The target is the HTH-type transcriptional repressor YtrA from Planctomycetia: MFVQVNTANGVPVYDQIARQVAFAVADGVLATGDLVPSVRELAKEIAVNPNTVARAYRELQTQGVVESSPGIGLVVCSGARRACQTQRRTLLRDRVRAMLRETLDAGLSPDEARTLVQAELDRLAPTSR

The starting design is a 76-residue minibinder: SPNRSVRVELSEFDGIFTIALRKEGKRVGAAMMTPETVDKVLKDFVEKVKSKLTEEELEEAKEQLEEVREYVKSQQ

Predicted complex (target, then binder):
Amino acid sequence: MFVQVNTANGVPVYDQIARQVAFAVADGVLATGDLVPSVRELAKEIAVNPNTVARAYRELQTQGVVESSPGIGLVVCSGARRACQTQRRTLLRDRVRAMLRETLDAGLSPDEARTLVQAELDRLAPTSR
Amino acid sequence: SPNRSVRVELSEFDGIFTIALRKEGKRVGAAMMTPETVDKVLKDFVEKVKSKLTEEELEEAKEQLEEVREYVKSQQ
Repeated sequence: MFVQVNTANGVPVYDQIARQVAFAVADGVLATGDLVPSVRELAKEIAVNPNTVARAYRELQTQGVVESSPGIGLVVCSGARRACQTQRRTLLRDRVRAMLRETLDAGLSPDEARTLVQAELDRLAPTSR
Repeated sequence: SPNRSVRVELSEFDGIFTIALRKEGKRVGAAMMTPETVDKVLKDFVEKVKSKLTEEELEEAKEQLEEVREYVKSQQ
């Protein structure tokens, strides 16, 4: 089985693929009008089942991130970057919120949680003071 | 590098990585990878794009792709 990309976090693989495509659009690595890799190409590139990629691409189409361009393939939609940036911000905010809820539920005070977060930020981005 | 004629751009989330190669702002190619697949994907990517580049541009791209390979492998 070569479908097990980061399944330990409980997120379905097709969601992980869709999120990474959307984040590449949010970053501008994939720009408006860019052709995305075909289902077969992407499935080989990340070692997943082609049906999983196809599901991810249908989700991206539903979200308005990519669209079918006859004779060309799937291309990044106009206006997708702003939408993908908003989606990324929401996803990351929700992850931070969930982590903080778990921390507070475990008995840390808000001040202790604040200190924990600052210490981890300092480890990851040491120019932050 | 600000003076490179071709640029490899990288995006990542949750262990999946996307690259795009641009020549003067135009997309030459894109690929996705994981740390497990990066060596094969980058080799195939070079083969896919080399006909679209001069020899100098290809060497610039290969230097940037090697930086990507090292970074992606460091995320294992």

The site centers on the target helix carrying Gln20, Phe23 and Ala24. Around it lie a loop with Val29 and Asp34, a helix with Glu45 and Ile46, and another with Leu91 and Arg95. The binder meets this surface with three strands, their loops and its first helix.

None of these binders has been made or assayed, so every structure and outcome is a prediction. Each step makes one substitution in the baseline, the best design so far, and it is carried forward only if it ranks better.

## Step 1: D14E

Problem: What does D14E do in the loop after the binder's first strand?

Solution: Predicted affinity rises, and Glu14 enters the baseline. Both acids form a salt bridge with target Arg95, which the longer glutamate may reach more comfortably. Nearby, binder Phe13 trades its packing against Arg95 for target Gln20.

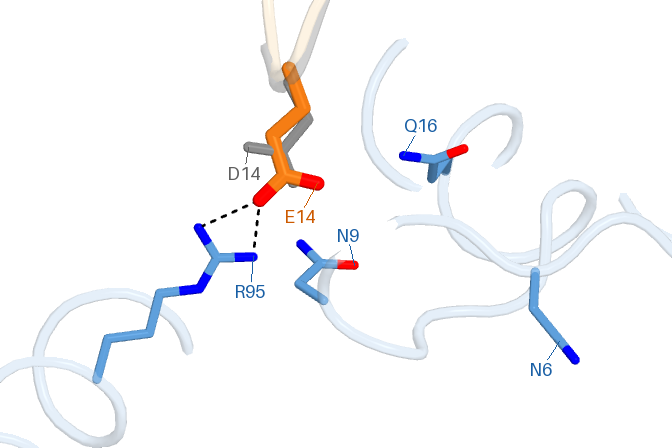
D14E is shown with the old side chain gray, the new one orange, and target Asn6, Asn9, Gln16 and Arg95 blue. Each close-up shows one of several predicted models, with close polar atoms joined by dashes; the description keeps to bonds found in a majority of the models.

## Step 2: E12S

Problem: How does E12S, in the first strand, fare?

Solution: The ranking is essentially unchanged, so Glu12 stays. Glutamate only grazes target Gln20, and serine only grazes Gln20 and Asp27, so neither seems to contribute much directly.

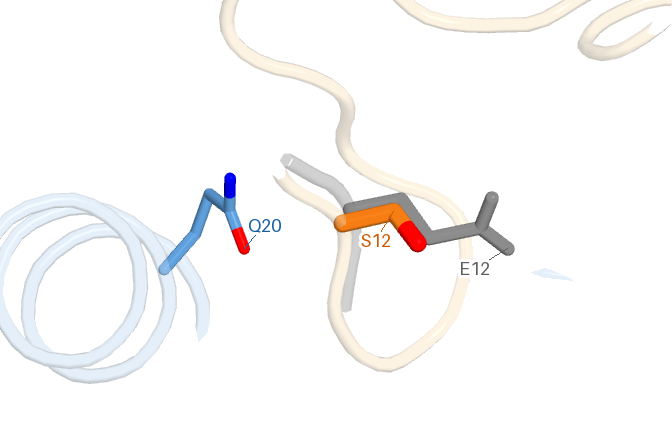
E12S is shown beside target Gln20.

## Step 3: M32Y

Problem: What happens when M32Y puts an aromatic ring on the third strand?

Solution: The variant underperforms in silico. Met32 rests against target Gln20, Val21 and Leu42. Tyrosine keeps the last two and the backbone hydrogen bond to target Glu45, but exchanges Gln20 for Pro37. Flexible methionine probably fits this surface better than a rigid ring.

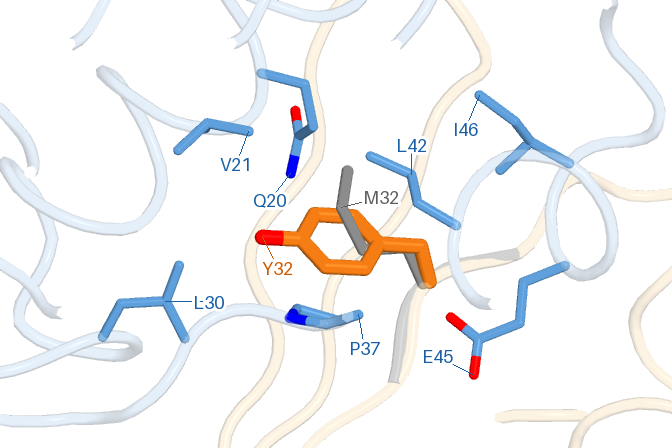
M32Y is shown among target residues including Gln20, Val21, Pro37 and Leu42.

## Step 4: I16Q

Problem: How does the second strand respond to I16Q?

Solution: The modelled interface deteriorates. Binder Ile16 packs against target Gln16, Ile17 and Gln20, with a backbone hydrogen bond to Gln20. Glutamine retains only the Gln20 packing, suggesting that a branched hydrophobic side chain covers this helix face better.

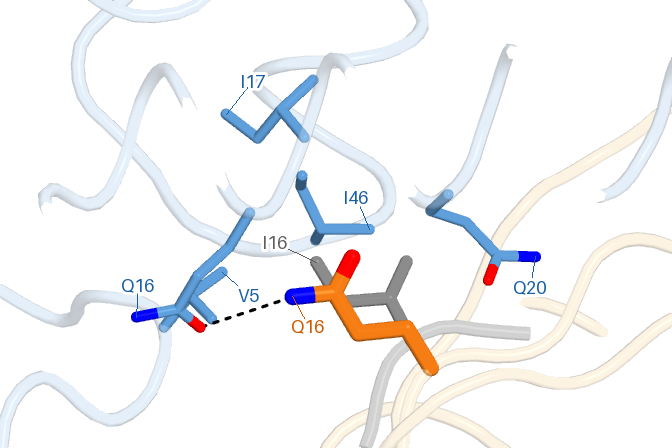
I16Q is shown with target Val5, Gln16, Ile17, Gln20 and Ile46.

## Step 5: S11N

Problem: What follows from S11N in the first strand?

Solution: It ranks far worse. Ser11 nestles against target Ala24, Asp27 and Val29, hydrogen bonding to Asp27 and making a backbone hydrogen bond with Gln20. The variant cannot be placed reliably, so its contacts are unknown, but asparagine may be too large for this space.

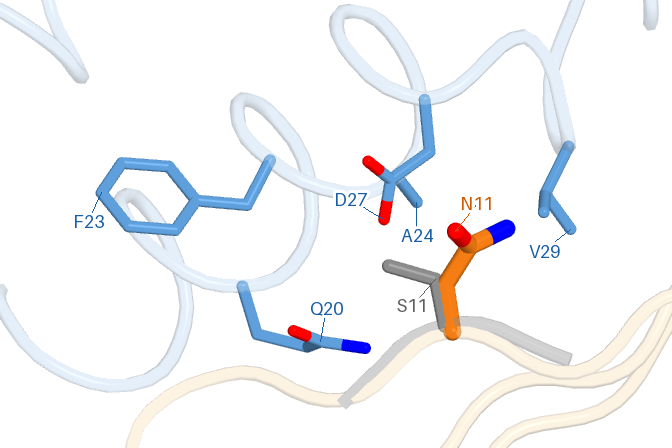
S11N is laid onto the baseline pose near target Gln20, Ala24, Asp27 and Val29.

## Step 6: A31Y

Problem: What is the effect of A31Y on the third strand?

Solution: It is predicted to weaken binding. Ala31 hardly reaches target Glu45, whereas tyrosine packs against it. That added contact does not explain the decline.

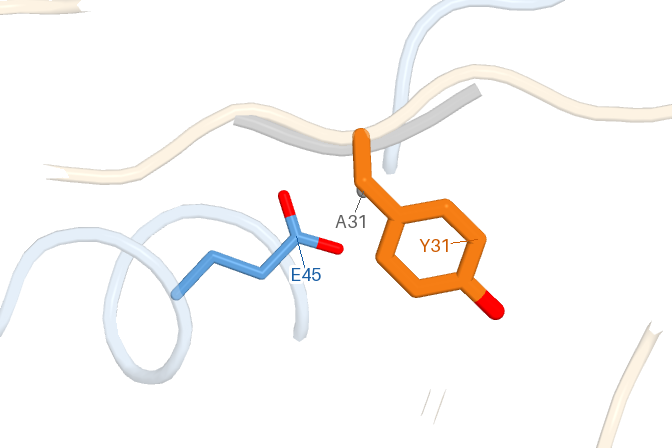
A31Y is shown beside target Glu45.

## Step 7: F13N

Problem: How does F13N, on the first strand, compare with the baseline?

Solution: Predicted affinity falls sharply. Phe13 lies against target Arg19, Gln20, Phe23 and Leu91, and with asparagine no dependable binding arrangement emerges. A small polar amide is probably a poor replacement for a ring on this largely hydrophobic patch.

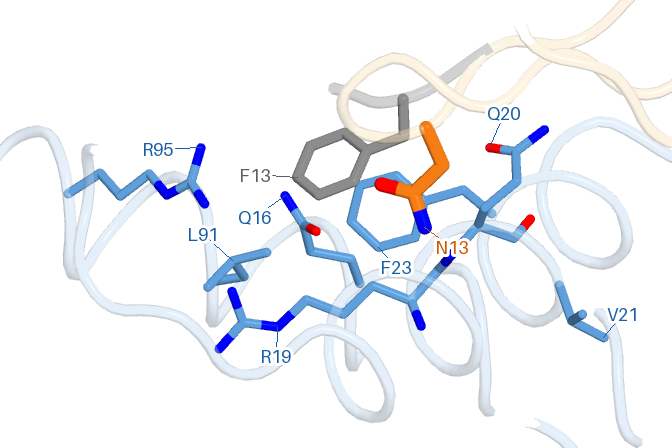
F13N is overlaid on the baseline pose near target Arg19, Gln20, Phe23 and Leu91.

## Step 8: F17L

Problem: What does F17L do in the second strand?

Solution: The design ranks about the same, and Phe17 remains. Either side chain only brushes target Gln20, which may be why the exchange matters so little.

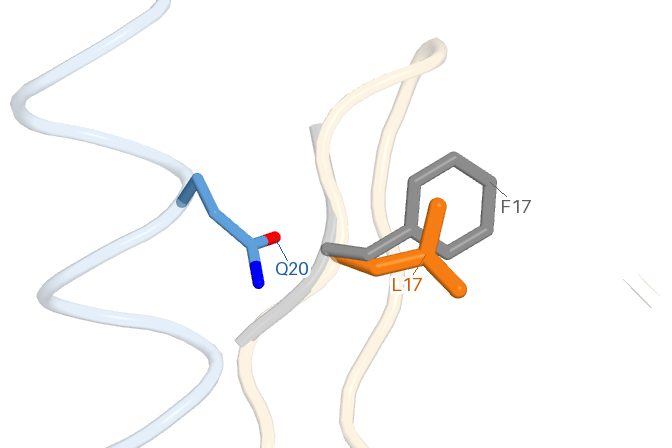
F17L is shown next to target Gln20.

## Step 9: R22M

Problem: What happens when R22M makes a second-strand position nonpolar?

Solution: The variant underperforms severely in silico and has no trustworthy pose. Arg22 hydrogen bonds to the backbone of target Val29 and forms a salt bridge with target Asp34. Methionine can supply neither interaction, a likely reason for the loss.

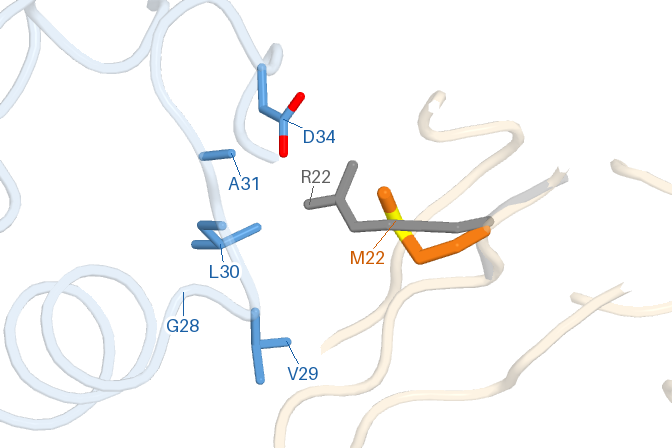
R22M is laid onto the baseline pose near target Val29, Leu30 and Asp34.

## Step 10: T37N

Problem: How does T37N fare in the binder's first helix?

Solution: It ranks much worse, leaving the binder's placement uncertain. Thr37 hydrogen bonds to the backbone of target Glu45 while packing against Glu45 and Ile46. Asparagine can also hydrogen bond, but presumably cannot match the compact pairing of hydroxyl and methyl groups.

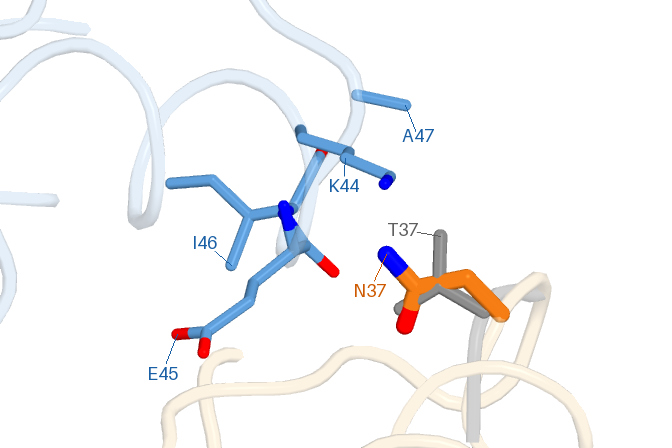
T37N is overlaid on the baseline pose with target Lys44, Glu45, Ile46 and Ala47.

## Step 11: E12G

Problem: What comes of E12G, which removes a first-strand side chain?

Solution: It outperforms the baseline in silico, and Gly12 is carried forward. Contact with target Gln20 is marginal before and after, and binder Phe13 stops packing against that residue, so the contacts do not explain the gain. Since serine also removed the charge without benefit, glycine's backbone freedom near the loop may be what helps.

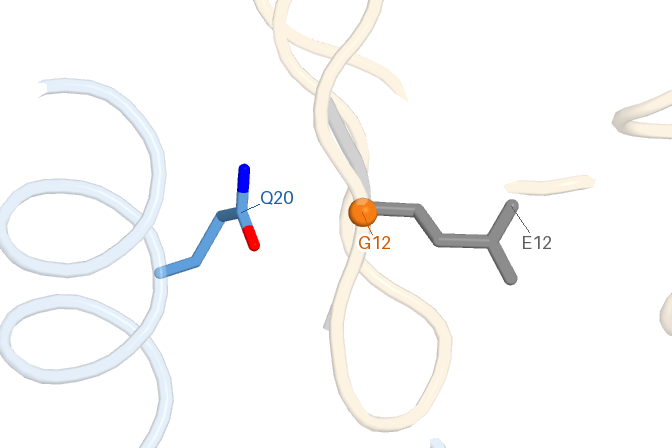
E12G is shown beside target Gln20.

## Step 12: F13L

Problem: How does F13L, an aliphatic replacement on the first strand, perform?

Solution: Predicted affinity falls. Leucine keeps contact with target Arg19 and Phe23 and adds packing against Gln20, but loses Leu91, Leu92 and Arg95. It appears too short to span both target helices. The salt bridge from binder Arg27 to target Asp34 also disappears.

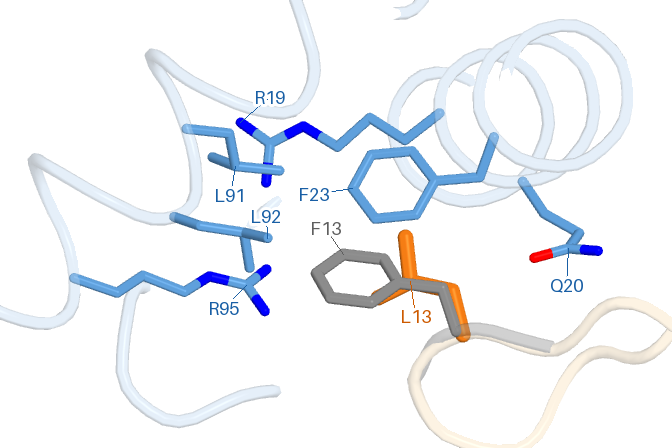
F13L is shown with target Arg19, Gln20, Phe23, Leu91, Leu92 and Arg95.

## Step 13: R22M with Gly12

Problem: What does R22M do now that the baseline carries Gly12?

Solution: Again it ranks far worse. The arginine's links to target Val29 and Asp34 vanish, and methionine finds no lasting contact. The binder shifts, with Phe13 leaving target Arg19 and Thr18 leaving target Leu30, so the disturbance extends beyond the substituted position.

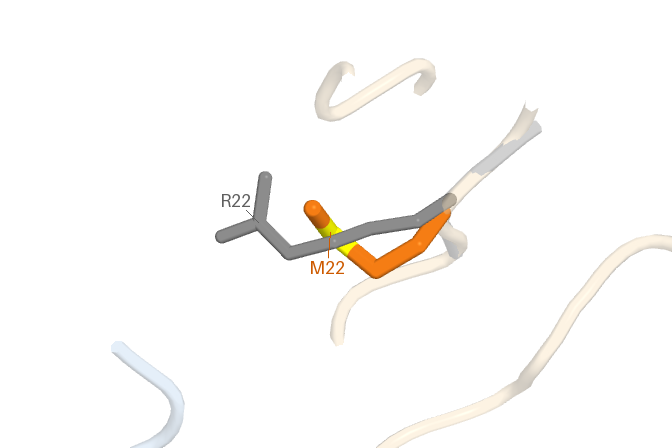
R22M is shown with the old binder laid onto the new pose and no target residue close enough to draw.

## Step 14: E14H

Problem: What is the result of E14H in the binder loop?

Solution: It is predicted to weaken binding greatly, and no convincing pose is found. In this baseline Glu14 forms salt bridges with target Arg19 and Arg95. Histidine has no negative charge to offer them, which probably accounts for the drop.

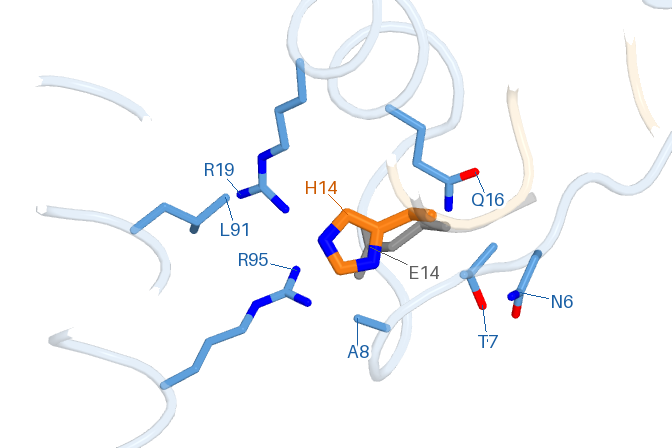
E14H is laid onto the baseline pose near target Asn6, Gln16, Arg19 and Arg95.

## Step 15: R27Q

Problem: How does R27Q, on the third strand, affect the design?

Solution: The modelled interface improves, and Gln27 joins the baseline. Glutamine gives up arginine's salt bridge with target Asp34 but still packs there, and it adds a hydrogen bond to the backbone of target Leu35. That bond may outweigh both the lost bridge and the lost contact between binder Phe13 and target Arg19.

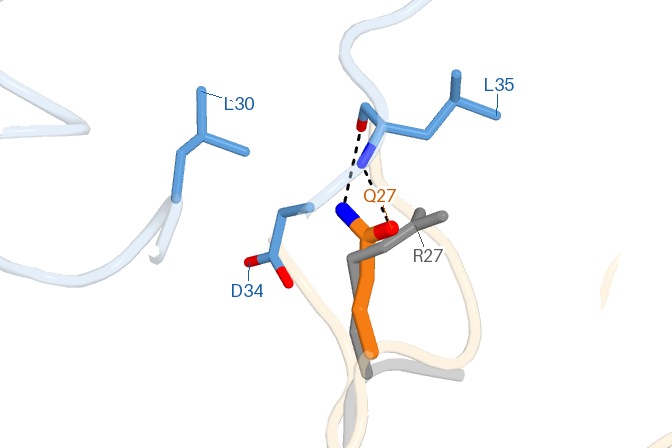
R27Q is shown with target Leu30, Asp34 and Leu35.

## Step 16: R22V

Problem: What does R22V, a short branched replacement on the second strand, do?

Solution: It ranks worse. Valine makes no stable contact in place of arginine's bonds to target Val29 and Asp34. Binder Ser11 gains a hydrogen bond to target Gln20, and binder Lys40 no longer sits near the like charge of target Lys44, but these changes apparently do not compensate.

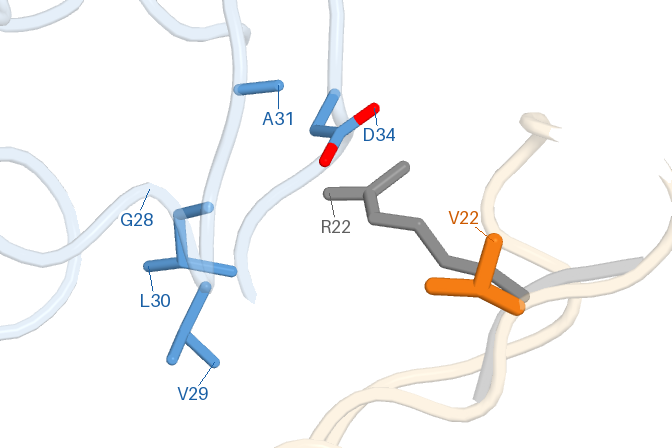
R22V is shown near target Gly28, Val29, Leu30, Ala31 and Asp34.

## Step 17: R22L

Problem: How does R22L fare at the same position?

Solution: Predicted affinity falls. Leucine likewise loses the bonds to target Val29 and Asp34 without settling against anything else. Methionine, valine and leucine differ in shape, so their shared lack of charge and side-chain hydrogen bond donors is the likely cause.

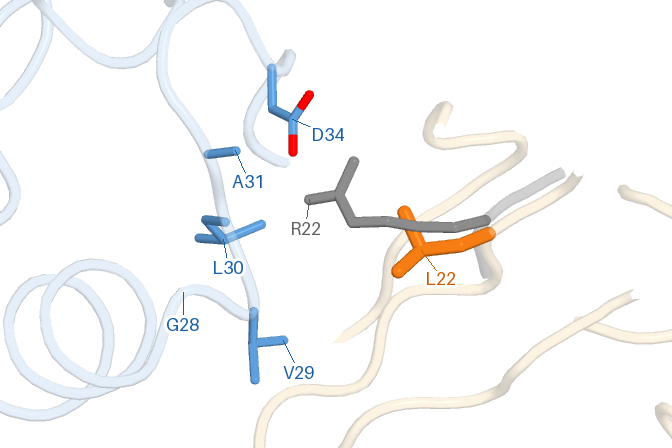
R22L is shown near target Val29, Leu30 and Asp34.

## Step 18: A30I

Problem: What happens when A30I enlarges a third-strand side chain?

Solution: Predicted affinity holds about level, and Ala30 stays. Alanine skims target Leu30, Leu35, Pro37 and Glu45, while isoleucine packs against Leu30 and Pro37. However, binder Thr18 loses target Leu30 and binder Ala20 loses target Val29, so gains and losses may cancel.

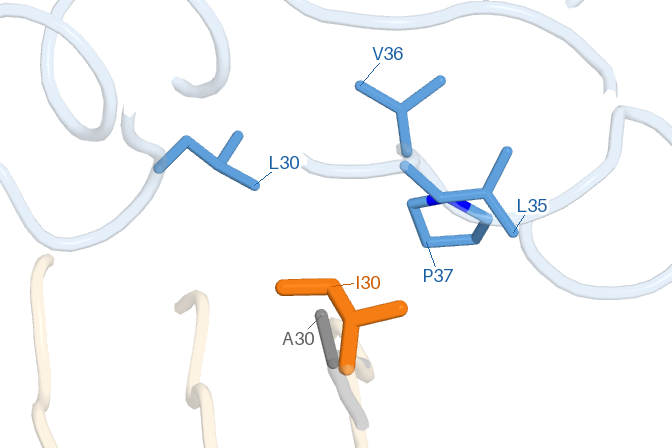
A30I is shown with target Leu30, Leu35, Val36 and Pro37.

## Step 19: F13D

Problem: What follows when F13D places an acid on the first strand?

Solution: The modelled interface deteriorates. Phe13 packs against target Phe23, Leu91 and Leu92, whereas aspartate holds no consistent contact, as expected of a short charged group facing a hydrophobic patch. A new hydrogen bond from binder Ser11 to target Gln20 does not make up the difference.

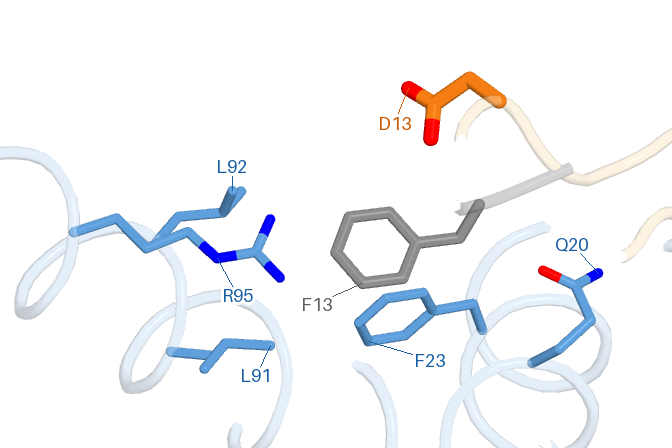
F13D is shown with target Gln20, Phe23, Leu91, Leu92 and Arg95.

## The resulting design

The best design carries E12G, D14E and R27Q, ranks far better than the start, and has a confidently predicted interface: SPNRSVRVELSGFEGIFTIALRKEGKQVGAAMMTPETVDKVLKDFVEKVKSKLTEEELEEAKEQLEEVREYVKSQQ

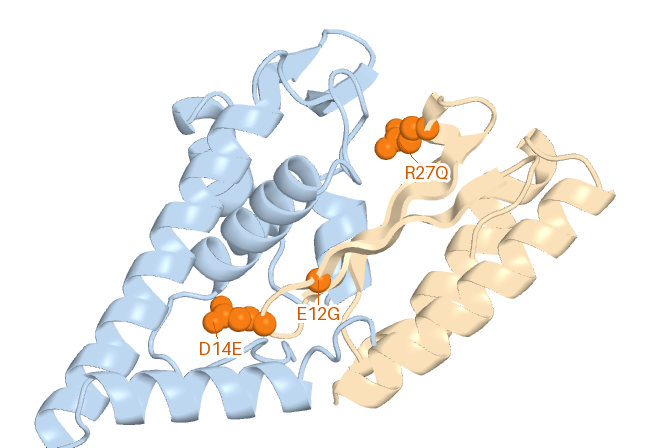
The final complex is shown with the target pale blue, the binder pale orange, and the substitutions E12G, D14E and R27Q as orange spheres.

## What the target wants

The predictions favor hydrophobic side chains of particular shapes. Binder Phe13 spans target Phe23, Leu91 and Leu92, branched Ile16 covers the helix face around target Ile17, and flexible Met32 lies against target Val21 and Leu42.

Around these, they favor matched polar groups: glutamate at binder position 14 for target Arg95, arginine at 22 for target Val29 and Asp34, and glutamine at 27 for the backbone of target Leu35. Small hydroxyl side chains suit binder positions 11 and 37, facing target Asp27 and Glu45 respectively. Glycine is preferred at 12, perhaps for its backbone, while leucine at 17 and isoleucine at 30 are tolerated without gain.

In the binder, the predictions argue against smaller or polar residues at 13, histidine at 14, glutamine at 16, nonpolar residues at 22, asparagine at 11 or 37, and tyrosine at 31 or 32.